# Substitutions in a minibinder against UPF0102 protein FHT98_2605

The binder covers a mostly helical surface of UPF0102 protein FHT98_2605, along with adjoining loops. This surface presents arginines and a lysine as well as tryptophans and leucines, and the 64-residue minibinder meets it mainly with its beta strands. Every structure and binding effect described here is inferred by computation, and none has been measured.

Target sequence: MSRAGADPDGRSRKARRSGLTGRRAEWLAILWLTAKGYRLLERRFGGKGGEIDLVMKRGRTIAFVEVKARRHLDDAMIAITPEKQRLVERRIRHWLSRNPWAASHHLRADAVFLAPWCRPRHVPAAFALVL

Starting binder sequence: MKYYFKIKLTINHEDKDGNKSQVIGTVEDEDDEPSDSFYKFEVTVYFDDGSKNYVSIKLFPIER

Modelled complex:
């Protein structure tokens, strides 16, 4: 039996992708947050080398949301490296430079976790922003 | 290869006085990644003013 800690050809990854992925996860997160009173401001901001999945607004709060698809929600803990956190913060600063009106709002980094057979889990303030 | 899907959102709203209204919306889109899963959930969202949304979201694959 192969130890597939590395998955070089990608075909063994099909079983890992039978759940919520890509555009499906993104739309579910948008619709769930919309049902909770948020408005979508932006999708996939940044493009190269890292992007913010969603920018959502409710009242005076602007949430920069990362959407994560998981096999089980008990994996819901945010594991973010200092390098990834710096990249996200750079993207948020970039978004703010193009949206100066937002600087007076409460800025929050959120996550939405999606897993089969489970409702979405929205985690407000999933990590602290240092801007 | 493209894999097509549909999401149906149903919101049944009840205001603080018990008055009811409904919104139904659909989204159809495509993805490069396969998925054989149907996904659905129902949840009640409570708002500070005493109103609530009964939310149903269903996602399923479609053929094109």
């Amino acid at each position: 039996m192969s130890r597939a800690g590395a998955d070089p050809d990608g075909r063994s990854r099909k079983a890992r992708r039978s759940g919520l992925t890509g555009r499906r996860a993104e739309w579910l997160a948008i619709l769930w947050l919309t049902a909770k009173g948020y408005r979508l401001l932006e999708r996939r901001f940044g493009g190269k080398g890292g992007e913010i999945d969603l920018v959502m607004k409710r009242g005076r709060t602007i949430a920069f949301v990362e959407v994560k698809a998981r096999r089980h929600l008990d994996d819901a803990m945010i594991a973010i490296t200092p390098e990834k956190q710096r990249l996200v913060e750079r993207r948020i600063r970039h978004w703010l430079s193009r949206n100066p009106w937002a600087a007076s709002h409460h800025l929050r980094a959120d996550a939405v976790f999606l897993a089969p057979w489970c409702r979405p889990r929205h985690v407000p303030a999933a990590f602290a922003l240092v801007l | 290869m493209k894999y097509y899907f549909k999401i149906k959102l149903t919101i049944n709203h009840e205001d603080k006085d018990g008055n009811k209204s409904q919104v139904i919306g659909t989204v159809e889109d495509e993805d490069d990644e396969p998925s054989d899963s149907f996904y659905k959930f129902e949840v009640t969202v409570y708002f500070d003013d005493g109103s609530k949304n009964y939310v149903s979201i269903k996602l399923f694959p479609i053929e094109r």

Each candidate is made from the best design so far, called the reference, and is compared with it. The starting binder is the first reference, and all substitutions are in the binder.

Candidate 1. Q: What does Glu30Leu do in the second strand? A: Predicted affinity falls sharply, and the reference stays. Glu30 only grazes target Arg23, and the candidate cannot be placed reliably on the target. Losing a negative charge near an arginine-rich patch may matter, but so faint a contact does not explain so large a drop.

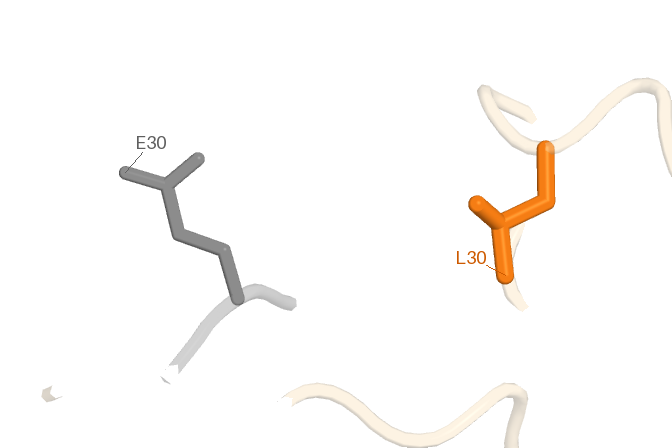
Glu30Leu is laid onto the reference pose, old side chain gray and new one orange, with no target residue (blue in the close-ups) near enough to be drawn. Here and below, any dashes link polar atoms that lie close in one sampled model; the description keeps to bonds found in a majority of the models.

Candidate 2. Q: How does Asp29Leu, in the same strand, fare? A: Predicted affinity is far lower, so aspartate is kept. Asp29 forms a salt bridge with target Arg23 and a hydrogen bond to target Trp27. A leucine side chain can make neither, which is a likely cause, although the candidate's own position on the target is uncertain.

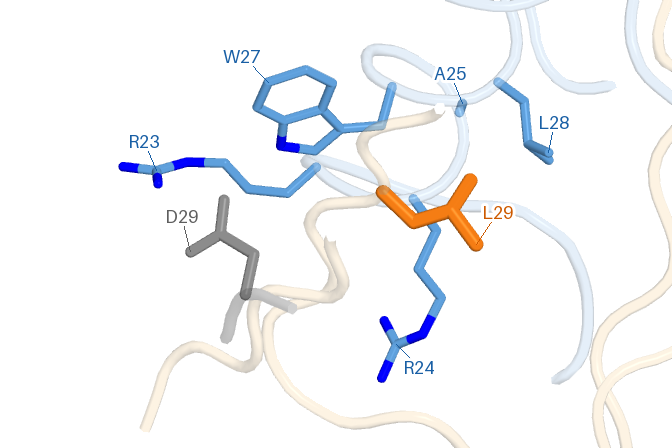
Asp29Leu is overlaid on the reference pose beside target Arg23, Arg24, Ala25, Trp27 and Leu28.

Candidate 3. Q: What follows from Tyr39Leu in the third strand? A: Predicted affinity falls steeply, and tyrosine remains. Tyr39 rests against target Leu20, Leu28, Cys118 and Pro120 and hydrogen-bonds to the Cys118 backbone. No dependable arrangement emerges for the candidate, but leucine, being shorter and lacking a hydroxyl, probably cannot span the target's helix and loop in the same way.

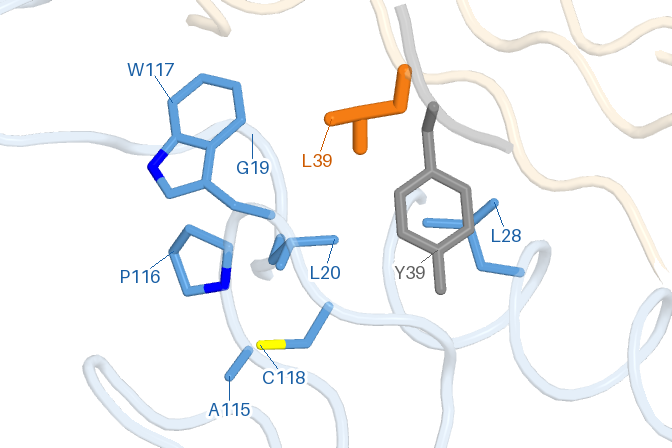
Tyr39Leu is shown with target Gly19, Leu20, Leu28 and Ala115 through Cys118.

Candidate 4. Q: What is the effect of Pro34Lys, in the loop between the second and third strands? A: Predicted affinity is lower, and the substitution is dropped. Pro34 merely brushes target Arg17 and Arg24, and where the lysine would sit is unclear. A positive charge may be repelled by those arginines, or the loop may depend on proline's restricted backbone.

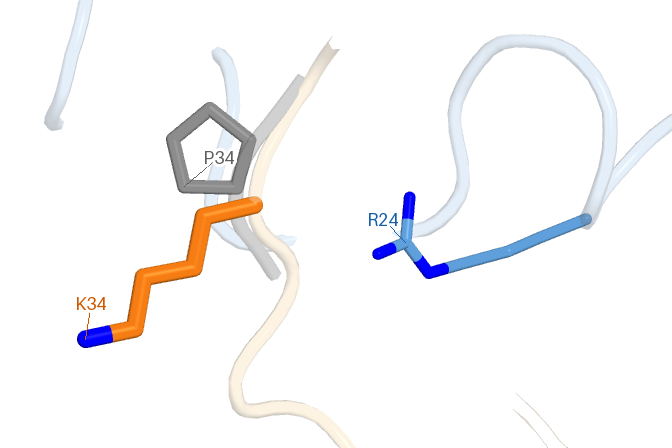
Pro34Lys is superimposed on the reference pose near target Arg24.

Candidate 5. Q: How does the fourth strand take Asn53Phe? A: Predicted affinity is much lower, so Asn53 stays. Its amide hydrogen-bonds to the backbone of target Ala35, which a phenyl ring cannot do. The missing bond or the added bulk could be responsible, but the modelled complex is too uncertain to distinguish them.

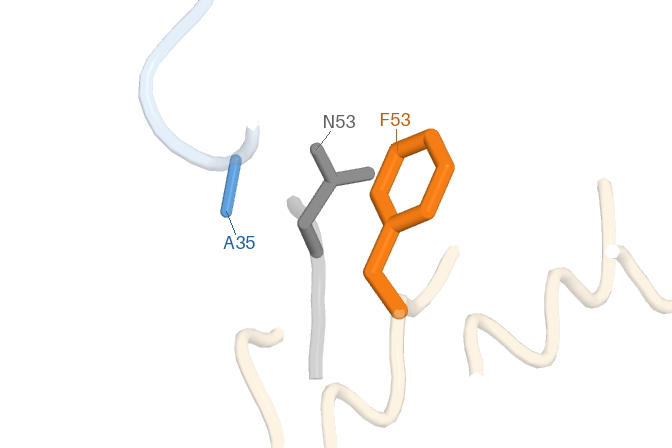
Asn53Phe appears next to target Ala35.

Candidate 6. Q: What happens in the loop with Pro34Asp? A: Predicted affinity falls a long way, and proline is retained. Proline's light contacts are with target Arg17 and Arg24, so an acid might seem suitable, yet this candidate also lacks a reliable placement. Because both charges lose here, the loss of proline's hold on loop shape is a better shared explanation than repulsion by the target.

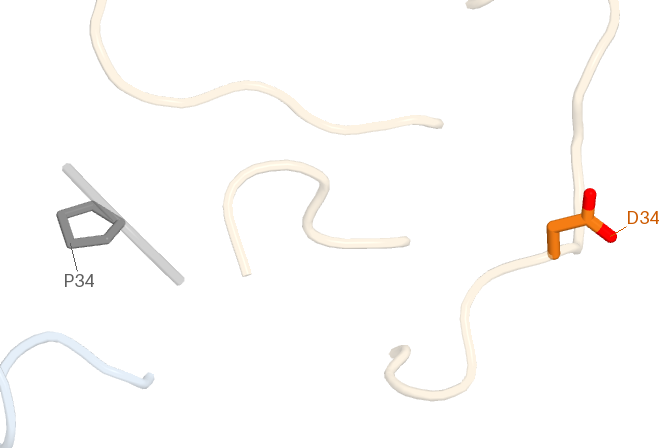
Pro34Asp is laid onto the reference pose, with no target residue close enough to draw.

Candidate 7. Q: What does Asp31Val do in the second strand? A: It leaves predicted affinity far lower and is not adopted. Asp31 hydrogen-bonds to the backbone of target Arg23 and forms a salt bridge with target Arg24. The candidate's contacts cannot be assigned with confidence, but a nonpolar valine presumably gives up both interactions.

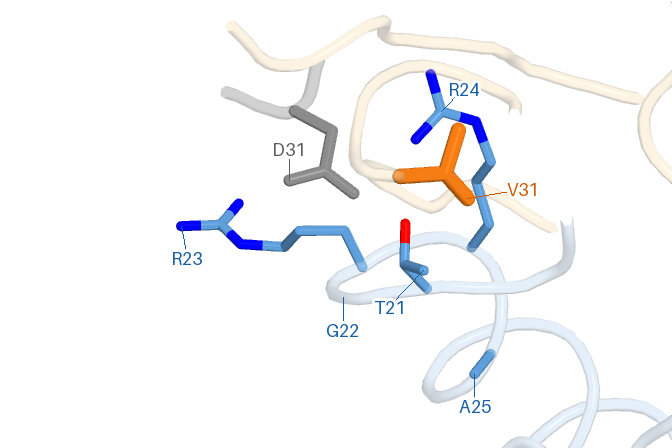
Asp31Val is overlaid on the reference pose with target Thr21, Gly22, Arg23, Arg24 and Ala25.

Candidate 8. Q: How does Ile7Glu, in the first strand, compare with the reference? A: Predicted affinity falls heavily, and isoleucine stays. Ile7 nestles against target Trp27, Leu28 and Leu31. Burying a carboxylate among such hydrophobic side chains strips it of water without supplying an opposite charge. That is a plausible cause, though there is no trustworthy model of the glutamate in place.

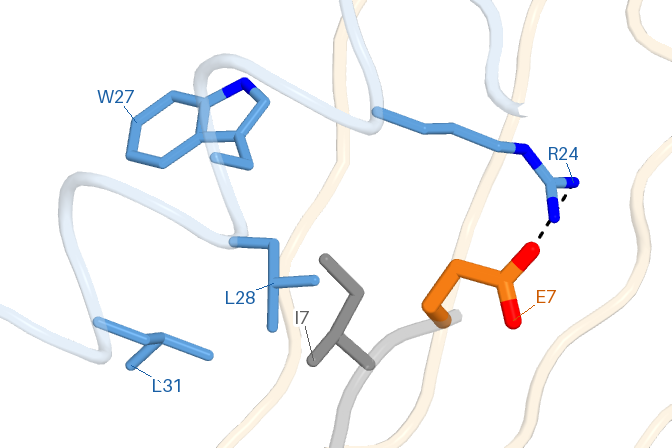
Ile7Glu is shown among target Arg24, Trp27, Leu28 and Leu31.

Candidate 9. Q: What follows from Lys40Gly in the third strand? A: Predicted affinity rises sharply, and this candidate becomes the reference. Neither lysine nor glycine keeps a consistent contact with the target, so direct contacts do not explain the gain. Removing a positive charge may help against this basic surface, or glycine may let the strand settle differently, but both ideas are conjecture.

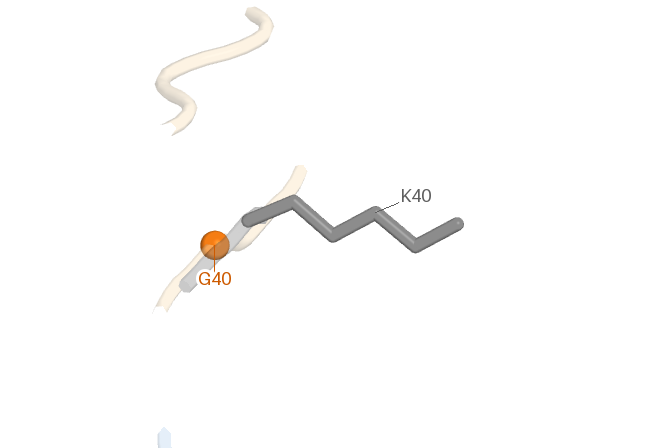
Lys40Gly is shown with no target residue near enough to include.

Candidate 10. Q: What is the effect of Tyr39Phe, next to the new glycine? A: Predicted affinity is far lower, so tyrosine is kept. In the current reference, Tyr39 lies against target Leu20, Leu28 and Pro116 and still hydrogen-bonds to the Cys118 backbone. Phenylalanine touches target Leu28, Ala115 and Pro116, but loses Leu20 and the hydrogen bond. Taken with Tyr39Leu, this suggests that hydrophobic bulk is insufficient without the hydroxyl.

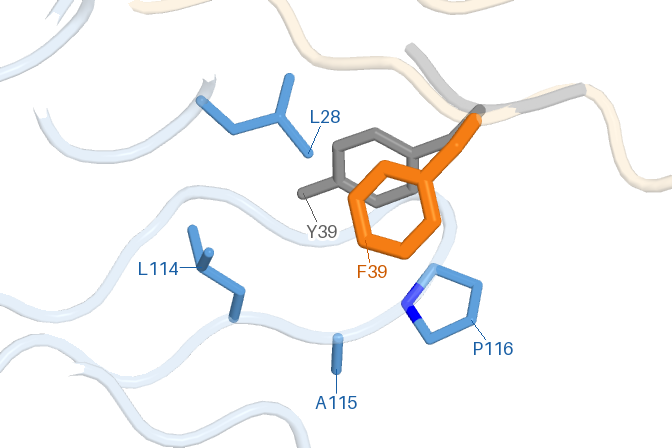
Tyr39Phe is shown with the old binder laid onto the new pose, beside target Leu28, Leu114, Ala115 and Pro116.

Candidate 11. Q: How does Val43Thr, further along the third strand, fare? A: Predicted affinity is higher, and the substitution joins Lys40Gly in a new reference. Val43 leans on target Arg119 in the outgoing reference, whereas Thr43 meets target Trp32. Threonine keeps valine's branched shape while exchanging a methyl for a hydroxyl, which may suit a spot between an aromatic ring and a charged side chain. No hydrogen bond from it to the target is modelled.

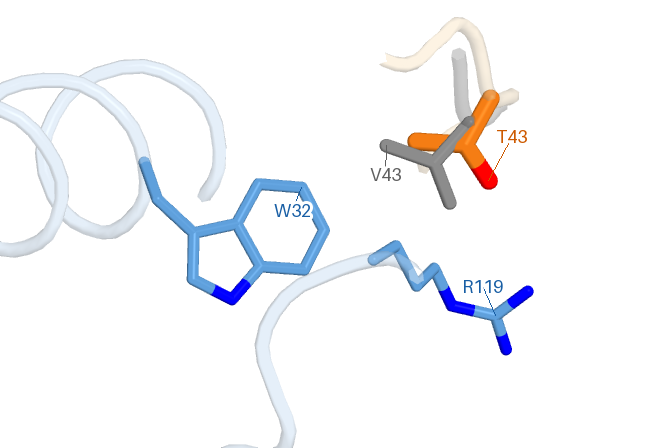
Val43Thr appears with target Trp32 and Arg119.

Candidate 12. Q: What does Phe38Glu do in the loop before the third strand? A: Predicted affinity is about the same, and the reference stands. Phe38 has no lasting contact with the target, while glutamate just reaches target Ala15, Arg16 and Arg17. Its charge complements the arginines, but such glancing contacts probably contribute little.

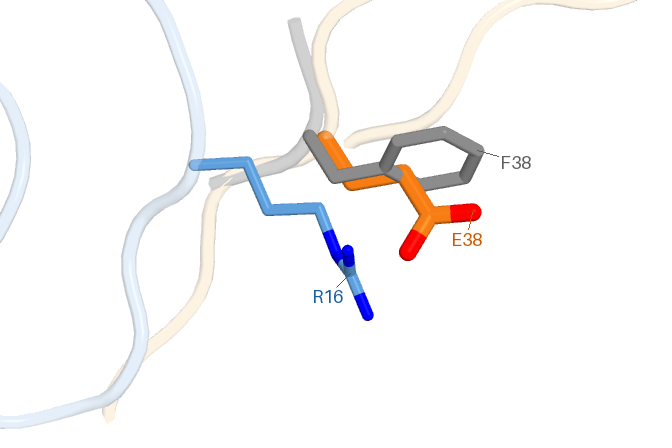
Phe38Glu is shown near target Arg16, with the old binder superimposed on the new pose.

Candidate 13. Q: What happens with Ser35Gly in that loop? A: Predicted affinity holds roughly steady, so serine stays. Ser35 sits against target Arg24, which glycine only skims. The serine side chain therefore seems to add little in this reference, even though both replacements of the neighbouring Pro34 are costly in the starting binder.

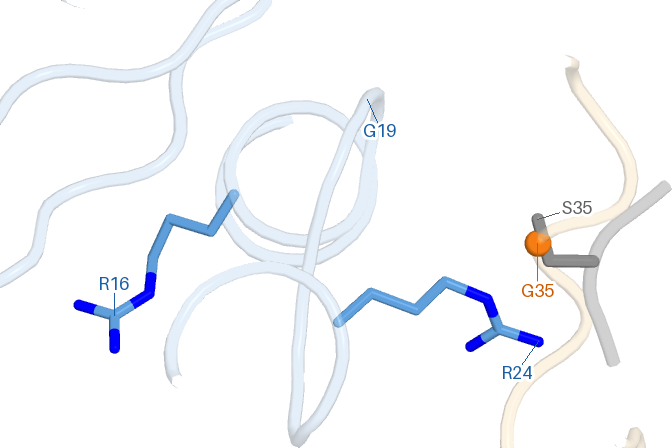
Ser35Gly is drawn with target Arg16, Gly19 and Arg24.

Candidate 14. Q: How does the fourth strand take Leu59Tyr? A: Predicted affinity falls, and leucine remains. Leu59 contacts target Arg24 and Leu28, while tyrosine keeps only Arg24. Elsewhere, binder Ile7 loses target Trp27, binder Tyr39 loses target Leu20, and binder Asp31 loses its hydrogen bond to the target Arg23 backbone. Binder Asp31, Tyr39 and Thr43 gain packing with target Arg24, Trp117 and Arg119, respectively. The larger ring appears to shift the interface, without enough compensation from the new contacts.

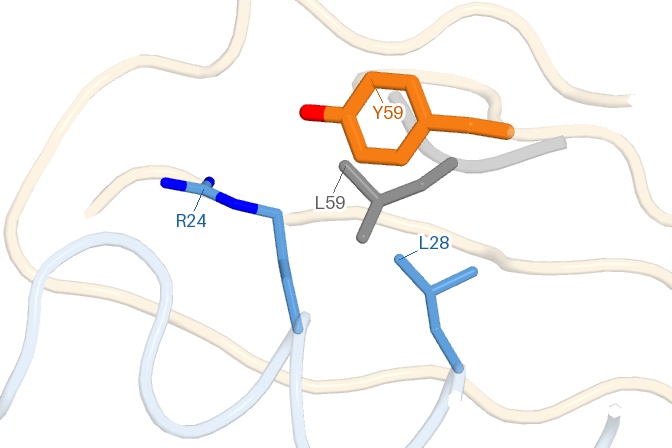
Leu59Tyr is shown beside target Arg24 and Leu28.

Candidate 15. Q: What follows from Val45Leu in the third strand? A: There is little change in predicted affinity, and valine is kept. Val45 lies against target Trp32 and Lys36. The longer leucine keeps both and also reaches target Ala35. The site seems to have room for either aliphatic side chain, and an added contact need not bring an advantage.

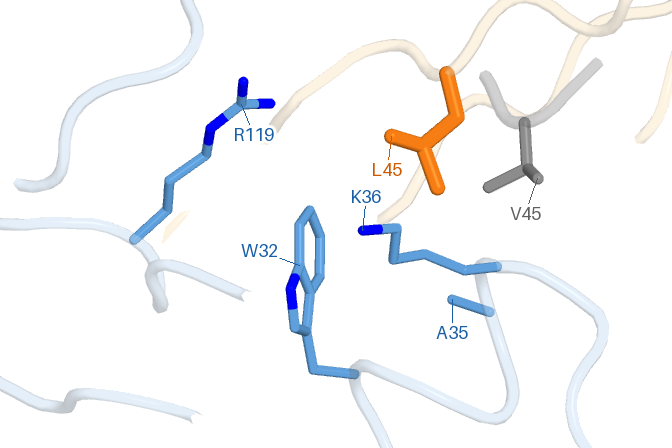
Val45Leu appears with target Trp32, Ala35, Lys36 and Arg119.

Candidate 16. Q: What is the effect of Leu9Phe in the first strand? A: Predicted affinity is essentially unchanged, so the reference holds. Both side chains touch target Leu31, although binder Ile57 loses its contact with target Trp32 in the candidate. The ring apparently does the same hydrophobic job as leucine, with no net benefit.

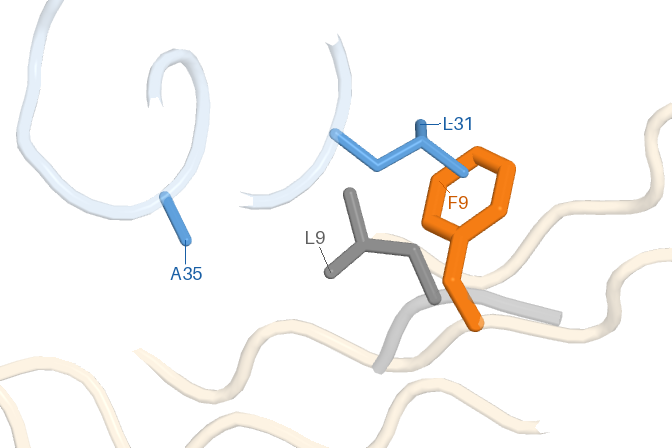
Leu9Phe is shown near target Leu31 and Ala35.

Candidate 17. Q: How does Thr26Ile, in the second strand, compare with the reference? A: Predicted affinity stays about level, and the substitution is not carried forward. Neither residue engages the target consistently. Both are beta-branched and well suited to strands, which may be why the exchange matters so little.

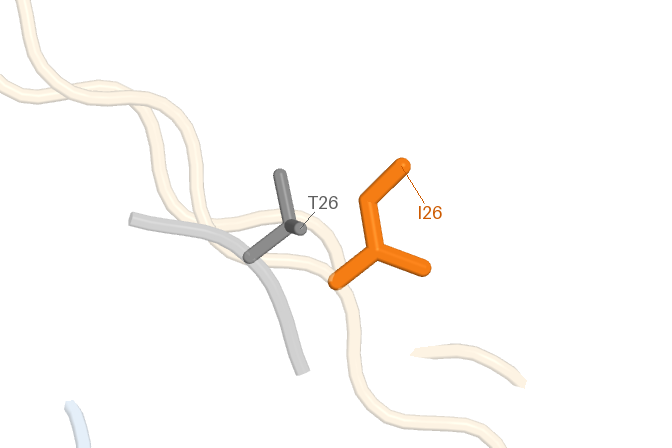
Thr26Ile is shown with no target residue close enough to draw.

The best design overall is candidate 11, which carries Lys40Gly + Val43Thr. Its predicted affinity is far higher than that of the starting binder, and its interface is modelled with confidence.

Final binder sequence: MKYYFKIKLTINHEDKDGNKSQVIGTVEDEDDEPSDSFYGFETTVYFDDGSKNYVSIKLFPIER

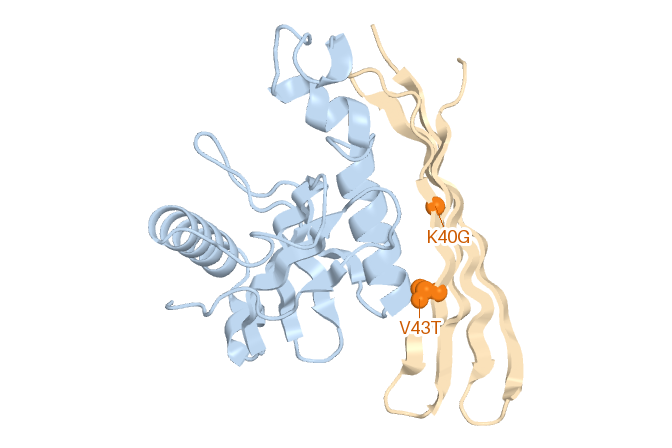
The whole final complex has the target in pale blue and the binder in pale orange, with Lys40Gly + Val43Thr marked as orange spheres.

The predictions favor a binder that covers the target's helix with hydrophobic side chains. Binder Phe5, Ile7, Leu9, Val27, Ile57 and Leu59 together cover target Trp27, Leu28 and Leu31, while binder Ile11, Phe41, Val45, Phe47 and Val55 extend the layer over target Trp32, Ala35 and Lys36. Several of these positions are untested, so their roles rest on modelled contacts alone. Somewhat larger hydrophobic residues are tolerated at binder positions 9 and 45, without gain.

Around that layer, the predictions favor specific polar groups on the binder: aspartates at 29 and 31 for target Arg23 and Arg24, tyrosine at 39 for the target Cys118 backbone, and asparagine at 53 for the target Ala35 backbone. They also favor threonine at binder position 43, against target Trp32, along with proline at 34 and glycine at 40, which both matter despite little or no direct contact. They argue against replacing the polar partners or binder Glu30 with hydrophobic residues, removing the hydroxyl at 39, placing an acid at 7 or either charge at 34, and enlarging Leu59 to tyrosine.